Designing an antibody Fv against an archaeal AP2 domain-containing protein

The target is an AP2 domain-containing protein from unclassified Euryarchaeota.

Target sequence (residues cited without a prefix): MELGCGMRAMTVKGREYLYVWHYETRDGRRKQMYDYVGPAGDADARRRAGEALEAYTRRAVDEARRRLQASRIAAMAAGR

Starting Fv (heavy chain H: and light chain L:, each numbered sequentially): VH: QVQLQESGAELVRPGASVKLSCKASGYDITDYLMNWVKQRPGQGLEWIGNIFSAMGGINYNQKFKDKATLTVDKSSNTAYIQLSSPTSEDSAVYYCTRTGFPLLYWGQGTTLTVSA VL: DIQLTQSPALMSASPGEKVTMTCSASSSVFFVYWYQQKPRSSPKPWIYLDTMLVSGVPARFSGSGSGTSYSLTISSMEAEDAATYYCQQVSFSLSTFGGGTKLELK

A model of the two together, with the target as the first chain:
Amino acid sequence: MELGCGMRAMTVKGREYLYVWHYETRDGRRKQMYDYVGPAGDADARRRAGEALEAYTRRAVDEARRRLQASRIAAMAAGR
Amino acid sequence: QVQLQESGAELVRPGASVKLSCKASGYDITDYLMNWVKQRPGQGLEWIGNIFSAMGGINYNQKFKDKATLTVDKSSNTAYIQLSSPTSEDSAVYYCTRTGFPLLYWGQGTTLTVSA
Amino acid sequence: DIQLTQSPALMSASPGEKVTMTCSASSSVFFVYWYQQKPRSSPKPWIYLDTMLVSGVPARFSGSGSGTSYSLTISSMEAEDAATYYCQQVSFSLSTFGGGTKLELK
């Protein structure tokens, strides 16, 4: 799982459309992926973007915690 | 409040092209992806494809590329799926669904029966 | 293409039993959606964004997982939970459903 996420807007014909980006590993490569949320003028779309950012951030934190624990285990094993 | 109202049940003869509709209310249909999903009796769910009218994009499941044609009519706020040359294999419930991450909205489904 | 494999295809549980069903992806995904479907009814959204219950879904349901392995758990089976459950992966250009897990009341 790749760490990091954010919001991006795309403007088409004067209207903004909201995306949430995050990273995935595909074929051994880190790729930035996008999820379409909705038009920026829609308050519900803005709320859903915030919910999505919170969810992706929580997953990034959980992954970081798992990596730290694996490093601790490896360091302990090396001390044998 | 977002609602998707699908057209009523259809009974068609084999080979008679059919067009099913999905009327959206509570939002502008061109601002979101509209998906279509097929479910045969007693079977699972199959994604047919989607259309994103504001961005001019249409994506099809390869299995349905020669069977289904997706369109949107902005003036009536309605999405359509047209099925060419229907056979008994096309007898199923067809759902429209709107994608707006992370939530999806579903229509009630339209039953299509292709008579033998 | 991402394929979703649900296991088991069919299971039974008595009232009060804990139920766990799985959804395995052929490559990593961030979230899957879960749906409940009863006979002669449309699929109903049930769980999204890993652990979020759709409004009206009983608290006995939970979702978990990451990467390629996801699960739906019912902490204590109730008769009304007998249904078929589907997982779904959604992307901009492709969506995939699992084959479903039919949960029956024992």

All structures and binding effects described here are computed, not measured.

1. H:Y32D + H:F101D + L:L49W is predicted to diminish binding sharply. In CDR-H1, H:Y32 loses its packing against Y36, G38 and P39 and its hydrogen bonds to D42 and R48. In CDR-H3, the ring of H:F101, which lay against D35, V37, A52 and Y56, becomes a carboxylate that probably repels D35. L:W49 in CDR-L2 adds contacts with A52 and R58, but the pose shifts. The starting design remains the running best.

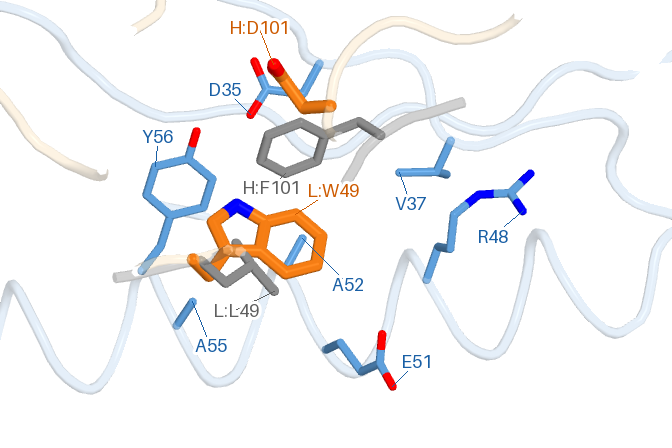
L:L49W and H:F101D near target D35, V37, A52 and Y56, with old side chains gray, new ones orange and target residues blue. The close-ups each come from a single predicted structure, whose polar contacts are dashed; some don't hold up in repeat predictions, and the text doesn't count them.

2. H:F52L + H:A54V + L:F30G + L:F92N outperforms the start in silico. The two CDR-H2 positions keep their partners, Y36 and Y17. L:G30 in CDR-L1 gives up aromatic packing, but its backbone now hydrogen-bonds to E24 as well as R59. L:N92 in CDR-L3 leaves Y36 to rest against M33 and form two hydrogen bonds with the backbone of Y34. Removing bulk may let the light-chain loops settle closer, though no single substitution can be credited. All four enter the running best.

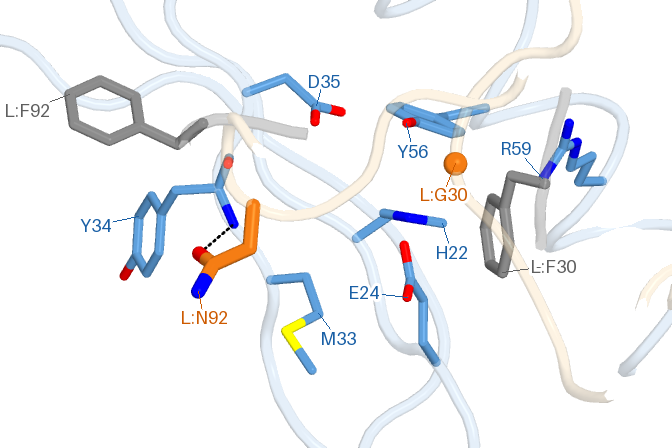
L:F30G and L:F92N near target E24, M33, Y34 and R59.

3. H:L52R + H:G100E + L:G30Y + L:S91D is far inferior by the score. The complex cannot be modelled reliably, so any explanation rests on the old contacts. Two new charges replace H:L52, which lay against Y36, and L:S91, which hydrogen-bonded to E24 and R26. An aspartate beside E24 may be repelled. The running best stands.

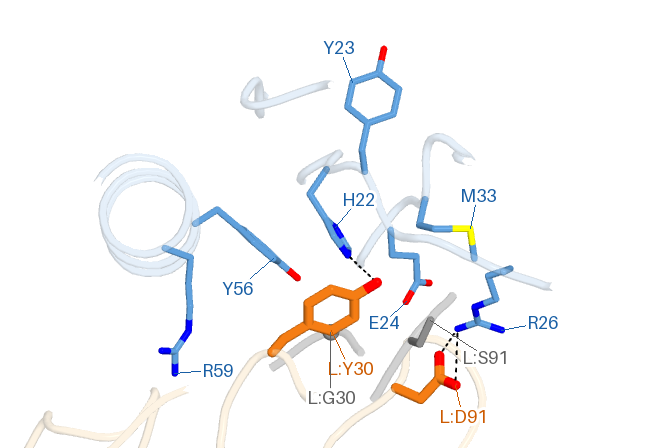
L:G30Y and L:S91D with target E24, R26 and R59.

4. H:G100N + H:P102F + L:M52R is predicted to be roughly neutral. L:R52 in CDR-L2, where methionine had no stable contact, forms salt bridges with E51 and E54, and H:N100 hydrogen-bonds to D44. However, H:F102 only grazes R48, against which the proline rested, and L:S28 loses E24 and T25. Gains and losses may cancel, and nothing is carried forward.

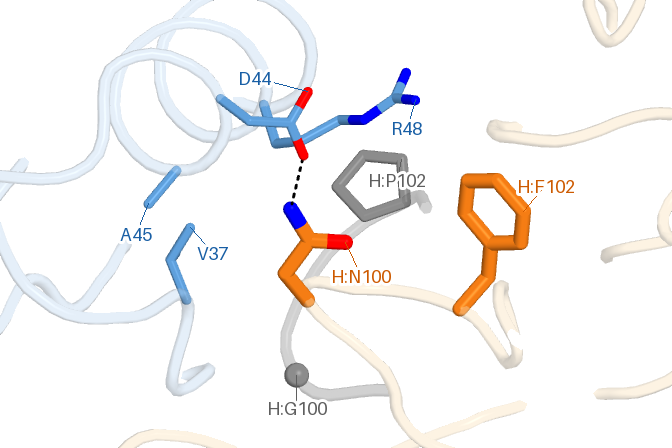
H:P102F and H:G100N near target D44 and R48, with the old binder laid onto the new pose.

5. L:F31L + L:M52R + L:V90M is predicted to boost binding. L:L31 in CDR-L1 keeps A52 and Y56 while releasing A55, and position L:90 remains marginal at D35. L:R52 again bridges E51 and E54, a natural match for this acidic patch of helix. Those bridges also formed in step 4 without a net gain, so they may not be the whole explanation. This design becomes the running best.

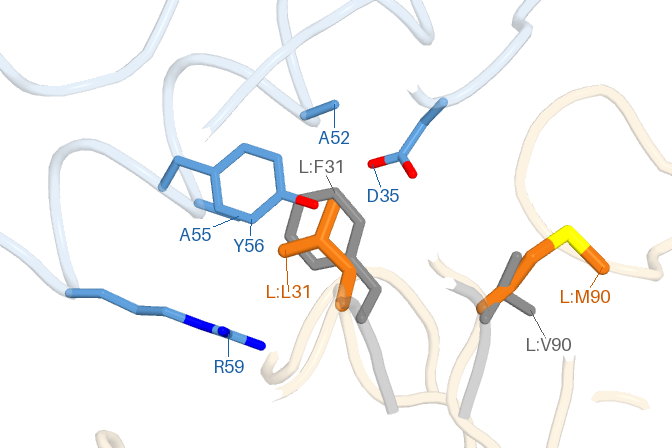
L:F31L and L:V90M near target D35, A52, A55 and Y56.

6. H:Y32I + L:G30L + L:S91H underperforms badly in silico. Isoleucine retains none of the contacts of H:Y32 with G38, P39 and D42, and both light-chain positions lose their hydrogen bonds to E24. The Fv adopts a different pose, with L:L30 against D35, which suggests that these contacts help fix its orientation. The design is dropped.

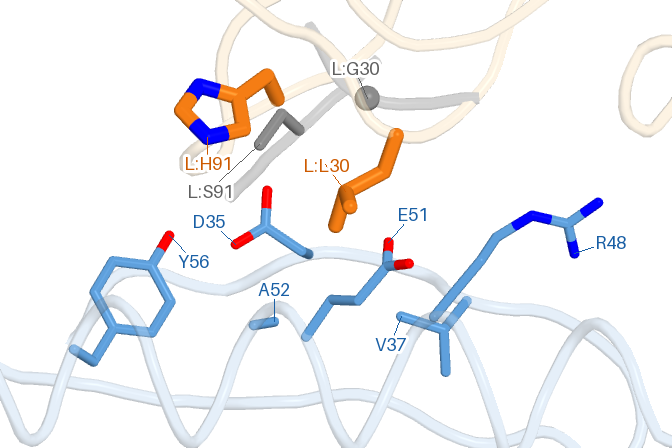
L:G30L and L:S91H near target D35 and Y56, with the old binder laid onto the new pose.

7. H:G100N + H:P102F + L:D50T leaves predicted binding about unchanged. H:N100 engages R48, while H:F102 only brushes it. In CDR-L2, L:T50 forfeits the aspartate's salt bridges with R58 and R59. Either these bridges matter little or new contacts, including L:S27 against R26, compensate. The running best is retained.

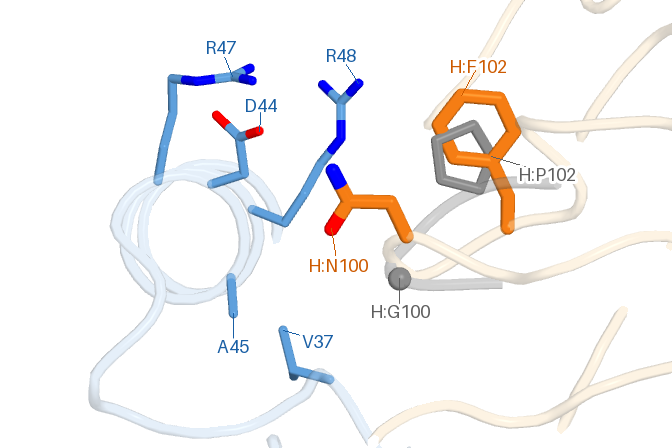
H:G100N and H:P102F near target D44 and R48.

8. H:G100R + L:S28A + L:S91Q + L:S93T is predicted to be deleterious. H:R100 gains a salt bridge with D44 but sits near the like charges of R47 and R48. L:A28 lacks the hydroxyl that bonded to the T25 backbone. These costs seem to outweigh the added reach of L:Q91 to R26 and M33, while L:T93 stays peripheral. None is kept.

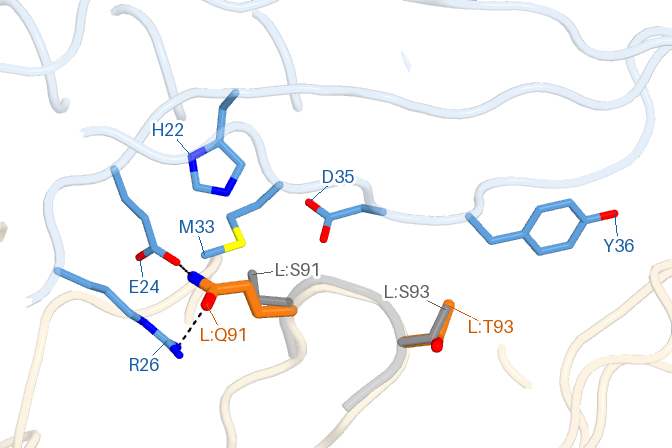
L:S91Q and L:S93T near target E24, R26, M33 and Y36.

9. By the score, H:L104R + L:G30L + L:V32D is inferior to the running best, which stays. Position H:104 has no stable target contact in either form, and L:D32 gains a salt bridge with R48. L:L30 trades backbone hydrogen bonds to E24 and R59 for packing against A55, Y56 and R59. L:S28 also loses its partners, suggesting that the larger side chain displaces CDR-L1.

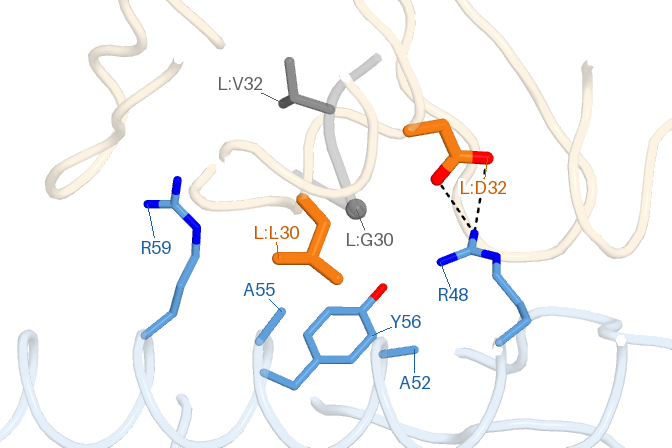
L:G30L and L:V32D near target R48, A55, Y56 and R59, with the old binder laid onto the new pose.

10. H:D31F + H:V54M + L:S91N + L:S93V is predicted to diminish binding greatly. H:F31 and H:M54 find hydrophobic partners among V12, Y17, Y19 and Y36, and L:V93 reaches M33. Yet the pose shifts: H:Y32 leaves G38, P39 and D42, and position L:91 loses its bond to E24. The new packing apparently cannot replace these contacts, and the design is set aside.

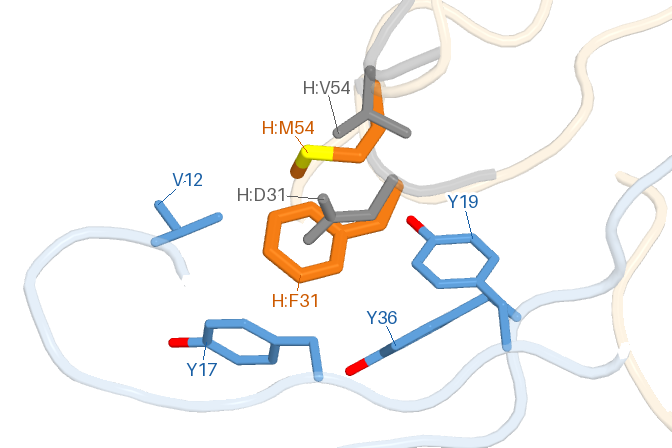
H:D31F and H:V54M near target V12, Y17, Y19 and Y36, with the old binder laid onto the new pose.

11. H:Y32G + L:V29Y + L:L31G + L:S91G is predicted to be strongly deleterious. No trustworthy complex emerges. The glycines remove side chains that engaged three separate sites (G38, P39 and D42; A52 and Y56; and E24) and probably loosen the loops too. The running best is unchanged.

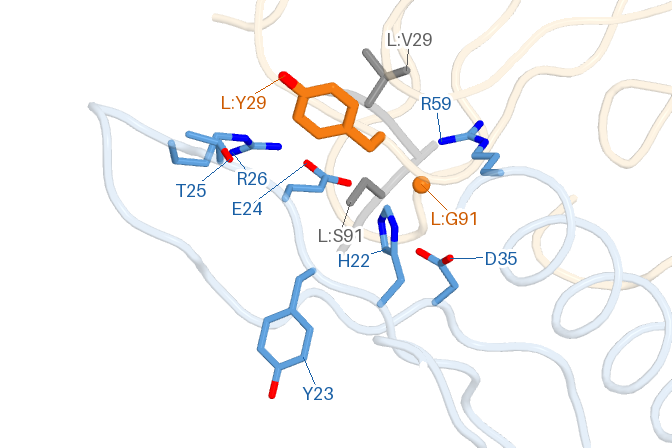
L:V29Y and L:S91G with target E24 and R59, the variant laid onto the earlier design's pose.

12. L:L31W + L:Y48N + L:N92F underperforms in silico and is not kept. L:W31 leaves A52 for A55 and R59 and hydrogen-bonds to Y56, while the framework position L:48 loses only a faint contact with E51. L:F92 exchanges the hydrogen bonds with the Y34 backbone for packing against Y19 and Y36. Losing those bonds, along with contacts of L:S28 and L:V29, plausibly outweighs new heavy-chain hydrogen bonds.

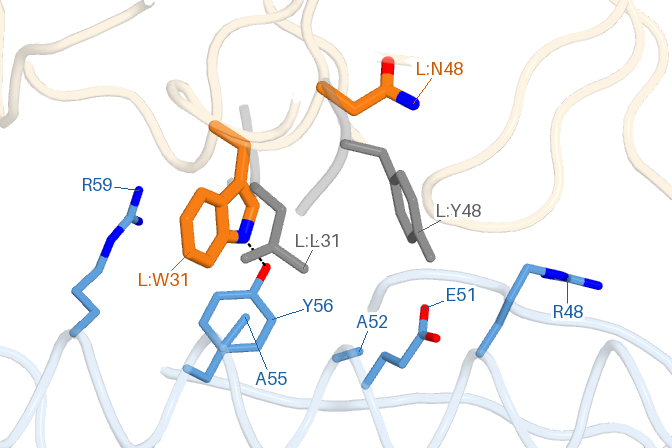
L:L31W and L:Y48N near target E51, A55, Y56 and R59.

13. Predicted binding diminishes with H:Y32F + H:G100L + L:S28K. H:F32 still lies against P39 but loses G38 and, lacking a hydroxyl, the bond to D42. L:K28 loses the serine's bond to T25 and merely skims E24. The packing of H:L100 against R48 seems too little compensation, and the running best holds.

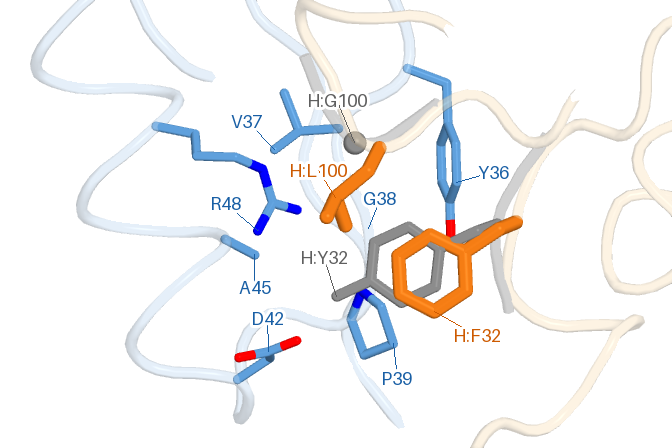
H:Y32F and H:G100L near target G38, P39, D42 and R48.

14. H:M55F + L:L31F + L:T51S + L:R52K is inferior by the score. The two phenylalanines keep the old partners and add Y36 and A55, respectively. In CDR-L2, however, L:S51 nearly loses R58, and L:K52 forms neither of the arginine's salt bridges. Arginine's longer, broader cationic group may be what lets it span E51 and E54. These substitutions are discarded.

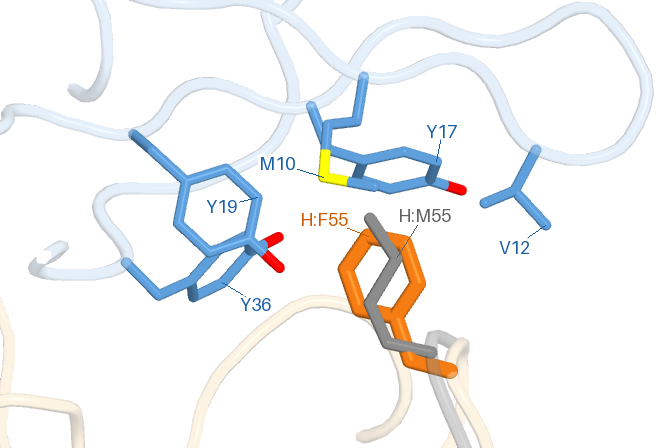
H:M55F near target V12, Y17, Y19 and Y36.

15. L:V29R + L:G30W + L:L49K is predicted to be deleterious. L:R29 lies against E24 without forming a salt bridge and loses the backbone bond to R59. L:W30 keeps its own bond to R59 but not to E24, and L:K49 swaps A52 for A55. L:S28 again loses its contacts, consistent with a crowded CDR-L1. The running best stays.

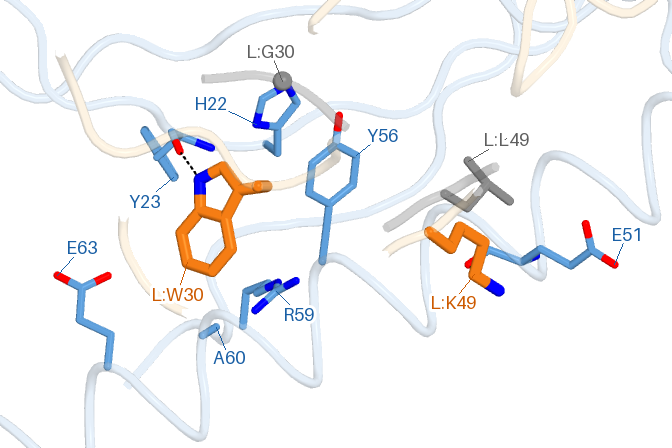
L:L49K and L:G30W near target E51, Y56 and R59.

16. H:F101G + L:G30Y + L:D50T + L:M90N falls far below the running best in silico and is dropped. H:G101 vacates the patch formed by D35, V37, R48 and A52, and in a shifted pose L:Y30 occupies much of it, abandoning E24 and R59. L:N90 makes little contact. Since L:D50T was tolerated in step 7, the changes at H:101 and L:30 are the likelier causes.

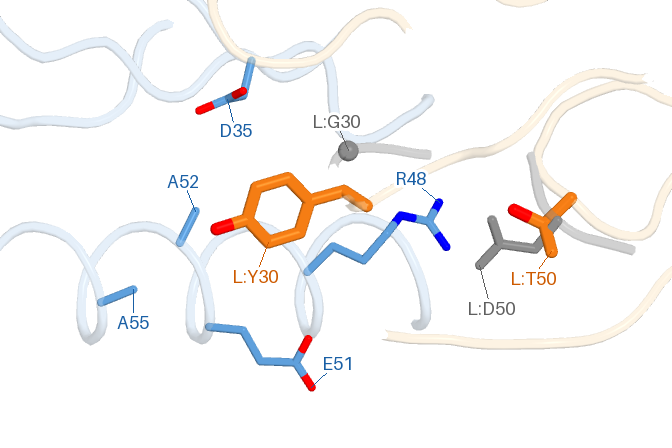
L:G30Y and L:D50T with target D35, R48 and A52, the old binder laid onto the new pose.

17. H:D31V + H:Y32L + L:D50E + L:T51A is predicted to diminish binding severely. CDR-H1 slides from G38, P39 and D42 toward V12, Y17 and Y19, much as in step 10, which also made H:31 hydrophobic. Although L:E50 keeps the charge, it loses both salt bridges in this pose, and L:A51 loses R58. Nothing is adopted.

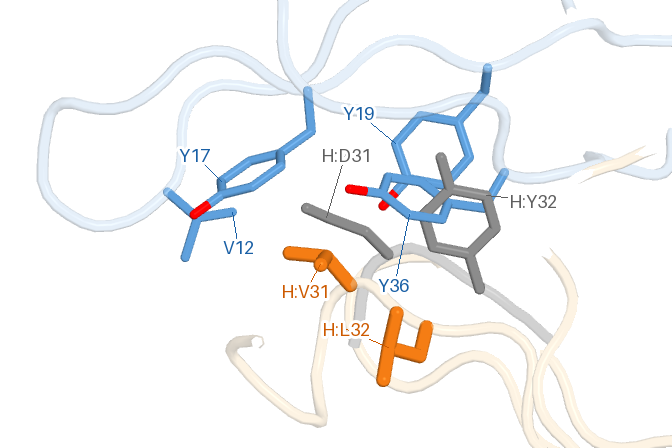
H:D31V and H:Y32L near target V12, Y17, Y19 and Y36, with the old binder laid onto the new pose.

18. H:Y32I + H:L52M + L:S28H + L:L49E is much inferior by the score. The Fv docks differently: H:I32 only brushes V12, H:M52 moves from Y36 to Y34, and L:H28 has no stable contact. L:E49 leaves E51 and A52, perhaps repelled by the former, and hydrogen-bonds to Y36 near another acid, D42. The running best is unaffected.

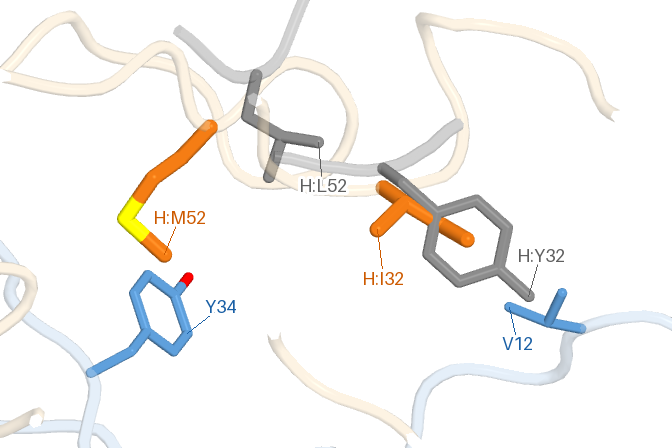
H:Y32I and H:L52M near target V12 and Y34, with the old binder laid onto the new pose.

The best design overall comes from step 5 and carries H:F52L + H:A54V + L:F30G + L:F31L + L:M52R + L:V90M + L:F92N. It far outperforms the start in silico, with a confidently modelled interface.

Final sequence: VH: QVQLQESGAELVRPGASVKLSCKASGYDITDYLMNWVKQRPGQGLEWIGNILSVMGGINYNQKFKDKATLTVDKSSNTAYIQLSSPTSEDSAVYYCTRTGFPLLYWGQGTTLTVSA VL: DIQLTQSPALMSASPGEKVTMTCSASSSVGLVYWYQQKPRSSPKPWIYLDTRLVSGVPARFSGSGSGTSYSLTISSMEAEDAATYYCQQMSNSLSTFGGGTKLELK

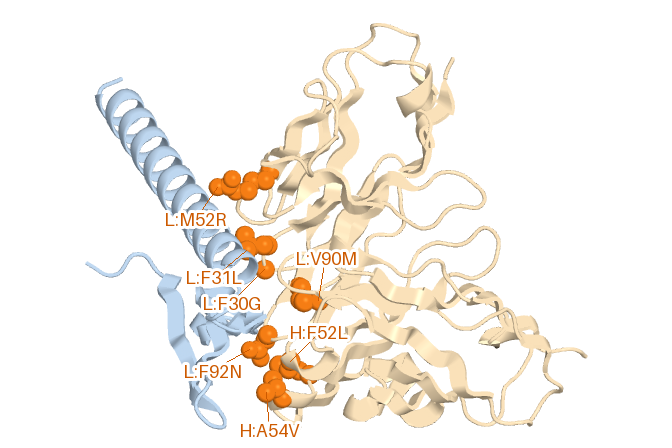
The final complex, target pale blue and binder pale orange, with side chains that differ from the start as orange spheres.

Because substitutions always came in groups, the preferences at single positions are inferences. On the heavy chain, the predictions favor tyrosine at H:32, with a ring for G38 and P39 and a hydroxyl for D42, and phenylalanine at H:101 against V37, R48 and A52. They also favor aspartate at H:31 and moderate hydrophobes at H:52, H:54 and H:55 for V12, Y17, Y19 and Y36.

On the light chain, they favor a compact CDR-L1, with serine at L:28 and glycine at L:30 bonding to E24, T25 and R59, and leucine at L:31 against A52 and Y56. Arginine at L:52 suits E51 and E54, serine at L:91 suits E24, and asparagine at L:92 suits the Y34 backbone. The predictions argue against removing either heavy-chain aromatic anchor, adding bulk at L:30, making H:31 hydrophobic, or placing like charges beside E24, D35, R48 or E51.